# Mutating a minibinder against the phosphatase SixA

Our starting design was a 64-residue minibinder, modelled with its strands and loops resting against a loop-rich face of the phosphohistidine phosphatase SixA from a Chloroflexota bacterium.

The target: MAASQRSRCRGPRCRAGRSRPGGLPRLILYFLRHGDAGQRTTGPDDDTRQLSASGRASLRAAGPLWRRINLRPDVVISSPLPRAIQTADLLIKGIGLAFHPFADDRLLPGASWGDLAQAMASHGEARRVMFVGHIPDLTRAIQELTGAVSVRLRQGGVACVEFPGIPEPGSGELAWLLDPDLYGDDPRDGG

The starting binder: MEFRVVPESLFNPDYIILEDERGRRIIIYRKNISPPNKYGFYPAYDEKDKKYYNIYPDGTAYDD

The predicted pose of the binder on its target:
Amino acid sequence: MAASQRSRCRGPRCRAGRSRPGGLPRLILYFLRHGDAGQRTTGPDDDTRQLSASGRASLRAAGPLWRRINLRPDVVISSPLPRAIQTADLLIKGIGLAFHPFADDRLLPGASWGDLAQAMASHGEARRVMFVGHIPDLTRAIQELTGAVSVRLRQGGVACVEFPGIPEPGSGELAWLLDPDLYGDDPRDGG
Amino acid sequence: MEFRVVPESLFNPDYIILEDERGRRIIIYRKNISPPNKYGFYPAYDEKDKKYYNIYPDGTAYDD
């Protein structure tokens, strides 16, 4: 169980993006919107709301699909709000990662791509970075990075943006975007 | 889902209208629009669907 993320690399595909001087390493960014948190129960304040039962069920059901498409971040950076952290935890468990999300205040509602980039910079060796957060923050970041006119990211949905190197505006390719309706049924009891 | 405040509805004294890209409309009564929160947007309650939206100063809005 020497379970660092680095020990999960296999063969030639584990050549990290530090292969040559002057070469630009590939970067993969994942954008995960927190899951369904149900109805706001007490008026306008929303910082404490947690994932609903249905939100948790949807995220648990996603594990098989996420594994099939090789969704595997090296680091997960999350808004500190409970619904975001809980979403991050369920994703990490669902794809079998052995680390915890990093809470970062720069991902609180209102985050710009600049804020996300600064949060990512704190994890300089990571090449597959997941952000867990809110809209329109995440969708605006995706639009800025890819040039997309419109991006719909539902609660619990996740987008994957790929870069040949440094994530400059307009340089990202939207590789895929998952709607939670694709996730299937919640796994029942252990079996 | 992204909504925009319908500009003409801003002149109505009792409510505003949010409209999504497909033309679906939500009526938000002004009594149900809160002062801006610490993130700078306005929580707004849709009595019909019992659901909150966040209205941004630029006229966009999002369901939570």

Binder Y39 and F41 lay against target P109, while S34, P43 and Y52 gathered around target P44. Further along the binder, Y56 and Y62 covered target P136. Salt bridges joined binder K38 to target D47 and binder D58 to target R140.

Every structure and every verdict on binding here came from prediction, and nothing was measured. We compared each mutant with the parent sequence, meaning the best design up to that point. Mutations always refer to the binder.

## D64T

Let us begin at the binder's C-terminus, where D64 only grazed target R33, H34, R49, R83 and Q155. Threonine in its place was strongly disfavored by the calculation, and we kept the parent sequence.

The mutant had no reliable placement on the target. A side chain that branches close to the backbone may sit awkwardly in this basic pocket, but such faint original contacts do not establish a cause.

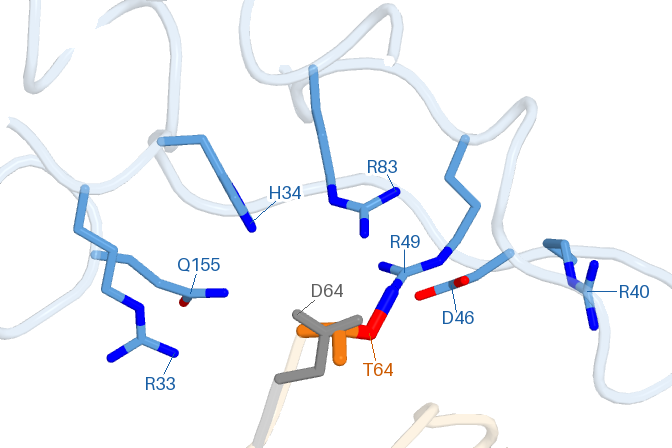
D64T near target R33, H34, R49 and R83, with the old side chain in gray, the new one in orange and target residues in blue. These views use one predicted model apiece and draw its polar contacts as dashes; the text counts only contacts that most of the models share.

## I16V

I16, on the second strand, had no lasting contact with the target. The calculation was indifferent to shortening it to valine, so the parent sequence stayed.

Valine made no steady contact either, which probably explains the tie. Binder R22 no longer sat near the like charge of target R152, with no evident benefit.

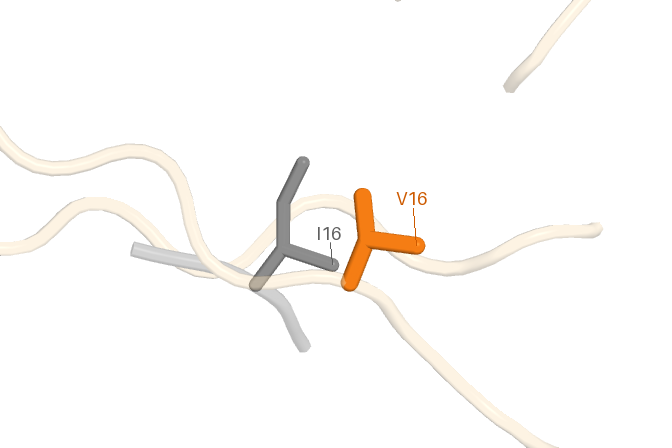
I16V, with no target residue close enough to be drawn.

## K38R+D64E

Here both mutations preserved charge. K38, in a loop, formed a salt bridge with target D47, and D64 brushed the basic pocket. The pair was neither favored nor disfavored, and we did not carry it forward.

R38 kept the bridge. The longer E64 formed a salt bridge with target R33, packed and hydrogen-bonded against H34 and H134, and made a backbone hydrogen bond to R49. Notice that a richer set of contacts did not add up to better predicted binding.

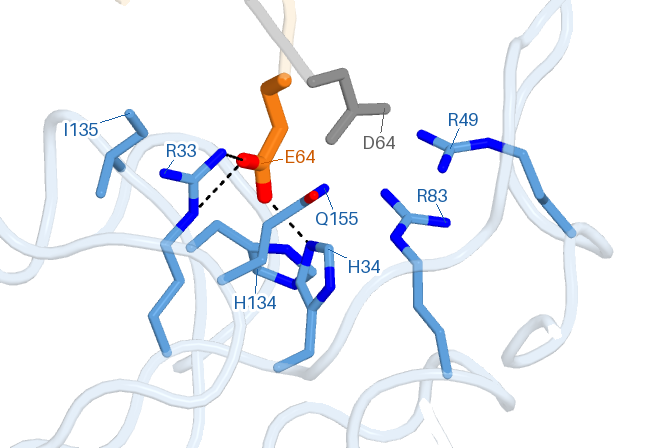
D64E among target R33, H34, R49, R83 and H134.

## F41I

F41, on the fourth strand, rested on target P109. Exchanging its flat ring for isoleucine was strongly favored by the calculation, and this mutant became the parent sequence.

I41 packed against both P109 and G110 of the target, and the binder shifted its pose. Binder K38 and Y39 gave up their bonds to target D47. Instead, K38 leaned on target D105, while Y39 and N37 hydrogen-bonded to the target backbone at R106 and P109, respectively. A more compact hydrophobic side chain probably let the binder settle against this loop, where glycine leaves the backbone accessible.

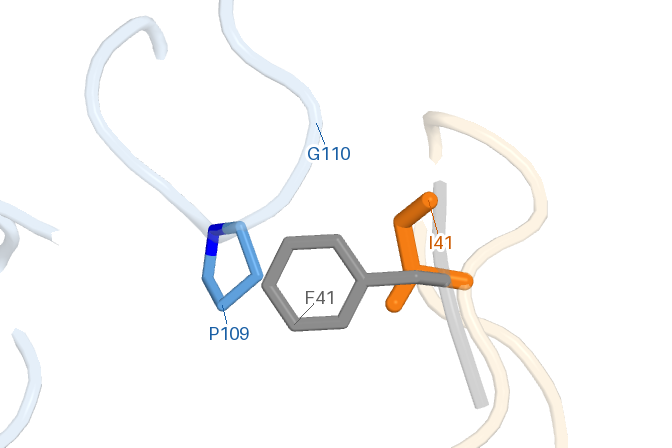
F41I beside target P109 and G110, with the old binder laid onto the new pose.

## Y39R+N54D

In the new pose, the loop residue Y39 lay across target R106, L108, G110, A111 and D115, hydrogen-bonding to D115 and the R106 backbone. N54, on the fifth strand, touched target P109. The calculation disfavored making them arginine and aspartate, and the parent sequence stood.

Both found charged partners, R39 with target D115 and D54 with target R40, and R39 also bonded to the target backbone. But packing at position 39 shrank to G110, and binder N37, K38 and I41 each lost a contact along that stretch. Salt bridges may have been a poor trade for close packing, though we cannot divide the blame between the mutations.

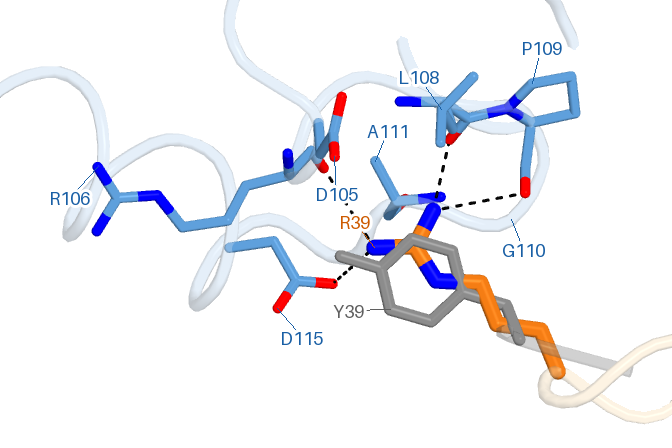
Y39R along target residues R106 to A111 and D115.

## I41E+Y52E

I41 covered target P109 and G110. Y52, on the fifth strand, packed against target R49 and hydrogen-bonded to the backbone of G43. With glutamate at both positions, the mutant was heavily disfavored and was set aside.

No dependable complex emerged. A carboxylate against proline and glycine would plausibly lose water without gaining a partner, and the tyrosine ring was gone too. Either change could have been enough.

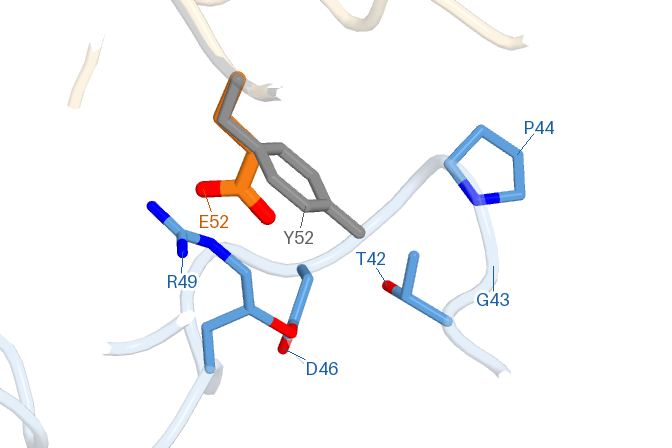
Y52E near target G43, P44, D46 and R49, with the mutant laid onto the earlier design's pose.

## Y62S

On the sixth strand, Y62 packed against target P136 and hydrogen-bonded to R140. Serine keeps a hydroxyl but removes the ring. The calculation strongly disfavored it, leaving the parent sequence unchanged.

The binder's position became uncertain. Serine was probably too short to cover the proline or reach the arginine.

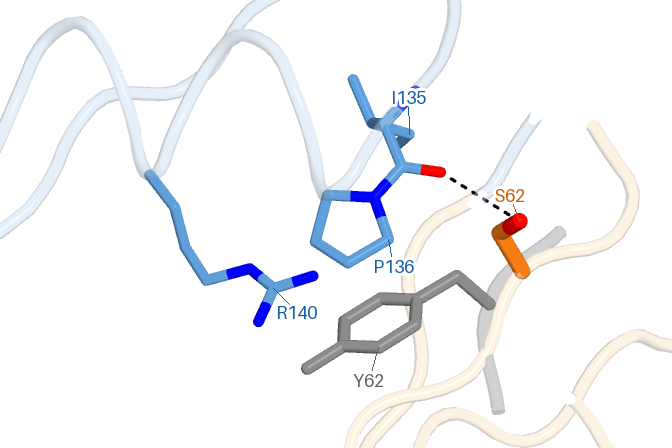
Y62S facing target I135, P136 and R140.

## Y62F

Now consider the complementary change at the same tyrosine, keeping the ring that lay on target P136 and removing the hydroxyl near R140. This was also sharply disfavored, and Y62 stayed.

Again there was no trustworthy pose. An aromatic ring alone was evidently insufficient, perhaps because phenylalanine offers less reach and no polar group.

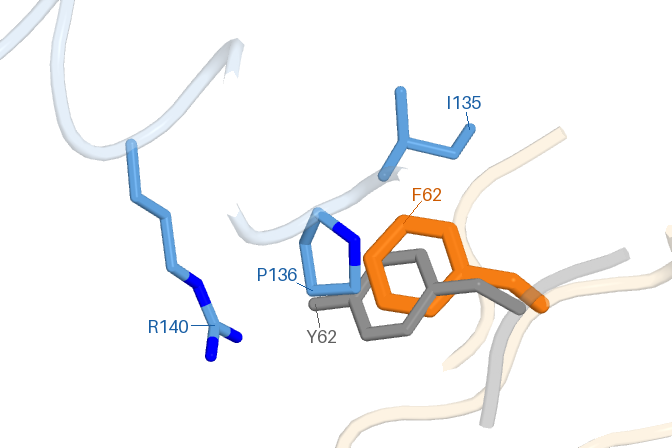
Y62F facing target I135, P136 and R140.

## Y45V+D64Q

Y45, on the fourth strand, touched target P44. D64 by now formed salt bridges with target R49 and R83, a hydrogen bond with H34 and a backbone hydrogen bond with Q155. Valine and glutamine together were strongly disfavored by the calculation, and we kept neither.

The model could not place this mutant with confidence. Lost packing on P44, a poor fit of glutamine in the pocket, or both might account for that.

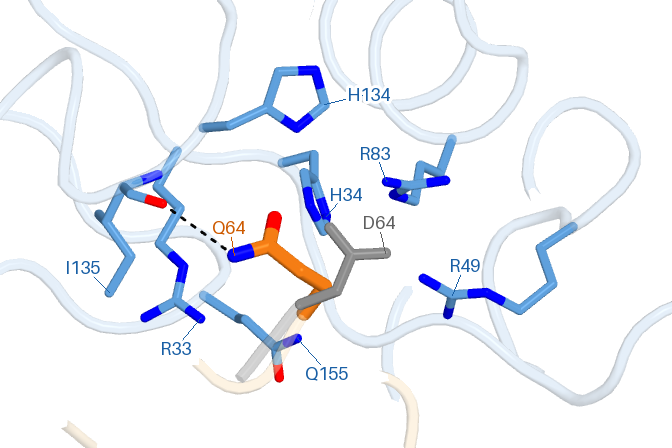
D64Q near target R33, H34, R49, R83 and Q155.

## I41K

We return to I41, on target P109 and G110, this time replaced by lysine alone. The calculation disfavored it by a wide margin, so isoleucine remained.

No convincing pose was found. Together with the earlier glutamate mutant, this suggests that the proline and glycine patch suits a compact nonpolar partner and has little to offer a charge.

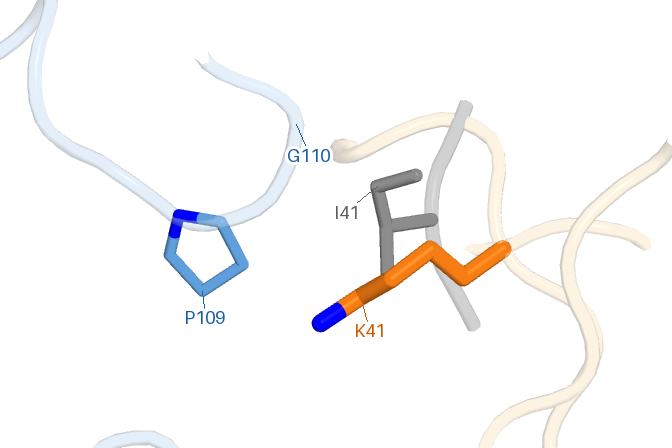
I41K beside target P109 and G110.

## Y39T

Y39 spanned the target from the R106 backbone to D115. Replacing it with the much smaller threonine was heavily disfavored, and the parent sequence held.

T39 made only a hydrogen bond to the backbone of target P109. Binder Y56 lost its hold on target G110, and a new salt bridge from binder K38 to target D105 did not compensate. As with arginine, the likely cost was the tyrosine's broad coverage of the loop.

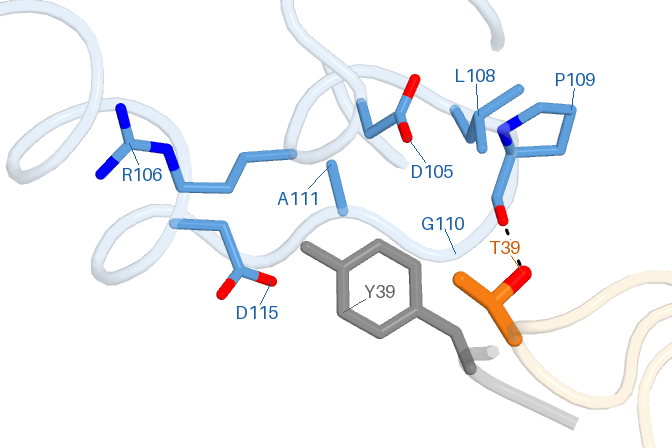
Y39T along target residues R106 to A111 and D115.

## D58R

D58, in a loop, made only glancing contact with target R140 at this stage. Reversing its charge with arginine was strongly disfavored by the calculation, and we discarded the mutant.

It had no well-defined pose. Repulsion from R140 is a reasonable inference, since charges can matter even where residues hardly touch.

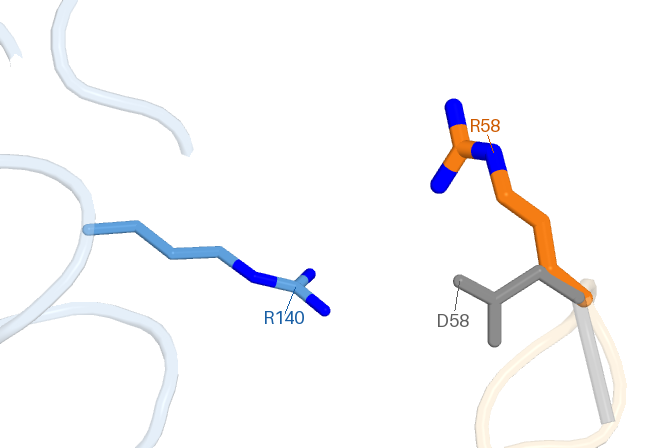
D58R near target R140, with the mutant laid onto the earlier design's pose.

## S34A+D64A

The loop residue S34 had no steady target contact, whereas D64 was bonded to target H34, R49, R83 and Q155. The calculation favored alanine at both positions, giving us a new parent sequence.

A34 packed against target P44 and D45. A64 lacked the salt bridges but made backbone hydrogen bonds to target H34 and R83. Elsewhere, binder Y45 gained packing on target R40 and binder Y52 on target D46, while binder D63 lost its bonds to target R33. Closer packing around the P44 loop may explain the gain, but neither mutation can take the credit alone. An acidic side chain at position 64 was dispensable, at least in this pairing.

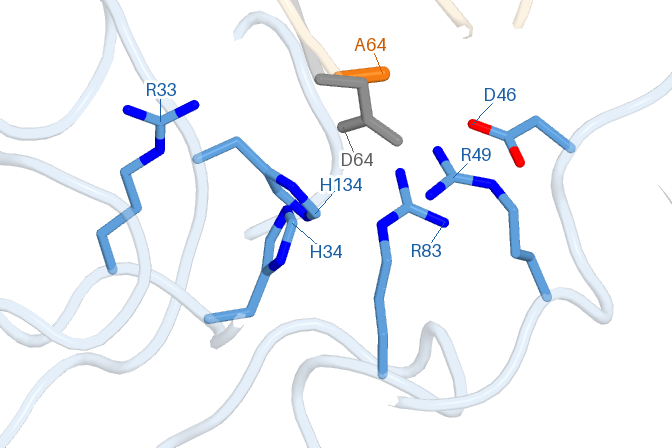
D64A near target R33, H34, R49 and R83.

## Y56F

Y56, on the fifth strand, packed on target G110 and P136 and hydrogen-bonded to D137 and the G110 backbone. Phenylalanine, which removes just the hydroxyl, was sharply disfavored. The parent sequence kept its tyrosine.

The prediction no longer settled on a pose. That hydroxyl probably helped the binder tie these separate stretches of the target together.

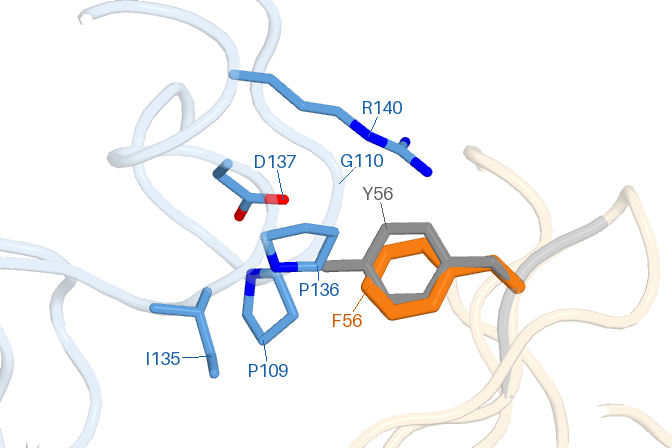
Y56F near target G110, P136 and D137, with the mutant laid onto the earlier design's pose.

## Y62W

Y62 still lay on target P136 and hydrogen-bonded to R140. Enlarging it to tryptophan was favored by the calculation, and the mutant became the parent sequence.

W62 packed against both I135 and P136 of the target, without the bond to R140, and binder K38 gained a hydrogen bond to the backbone of target D105. The wider ring may have repaid the lost bond with extra hydrophobic contact, which serine and phenylalanine presumably could not supply.

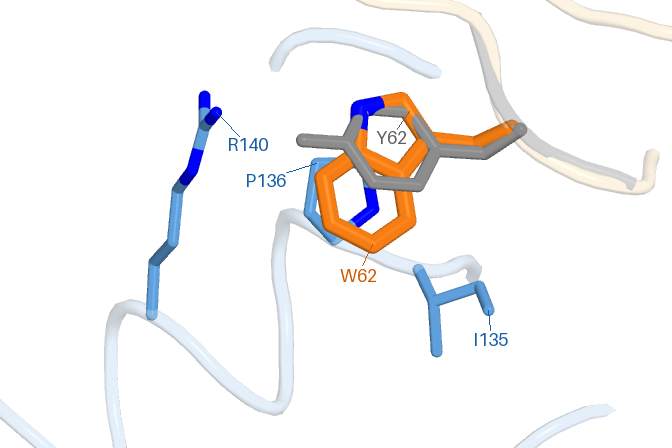
Y62W facing target I135, P136 and R140.

## N37D

The loop residue N37 hydrogen-bonded to the backbone of target P109. Aspartate has almost the same shape, but the calculation strongly disfavored it, and N37 was retained.

The mutant lacked a credible pose. Proline's backbone offers only a carbonyl oxygen for hydrogen bonding, so the likely problem was replacing an amide donor with a carboxylate that cannot donate.

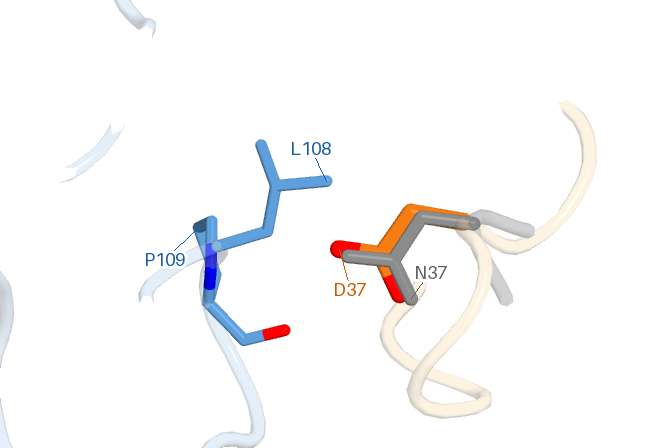
N37D near target L108 and P109, with the mutant laid onto the earlier design's pose.

## What the target asked of a binder

The best design carried S34A+F41I+Y62W+D64A. It was strongly favored over the starting design, and its interface was predicted with confidence.

Its sequence: MEFRVVPESLFNPDYIILEDERGRRIIIYRKNIAPPNKYGIYPAYDEKDKKYYNIYPDGTAWDA

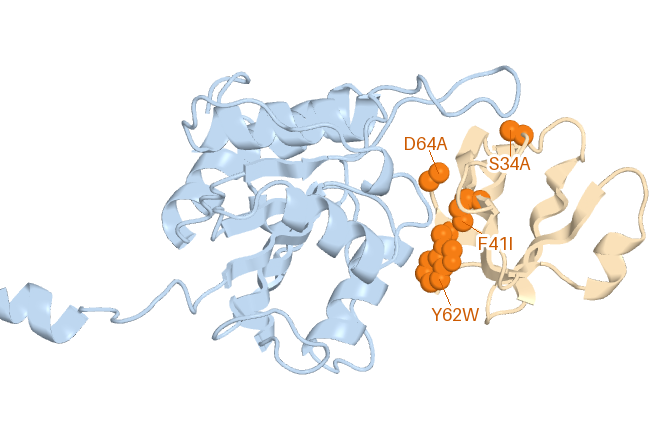
The final complex, with the target in pale blue, the binder in pale orange and side chains that differ from the start as orange spheres.

So what should you take away? Around target P109 and G110, the predictions favored close packing and hydrogen bonds to the backbone: a compact hydrophobic residue at binder position 41, a donor amide at 37, and tyrosines at 39 and 56. Target I135 and P136 were best covered by tryptophan at 62, and nearby R140 suited an acid at 58, which formed a salt bridge in the final model.

By the target's P44 loop, the favored design had alanine at 34 and tyrosine at 52, although neither position was tested alone. In the basic pocket, binder D63 again paired with target R33, and alanine sufficed at 64, bonding through its backbone.

The predictions argued against a charge at 41, an acid at 37, arginine at 58, threonine at 39 or 64, serine at 62, and phenylalanine at 56 or 62. Extra salt bridges did not by themselves improve predicted binding, and the favored mutants all added nonpolar packing on or beside the target's prolines.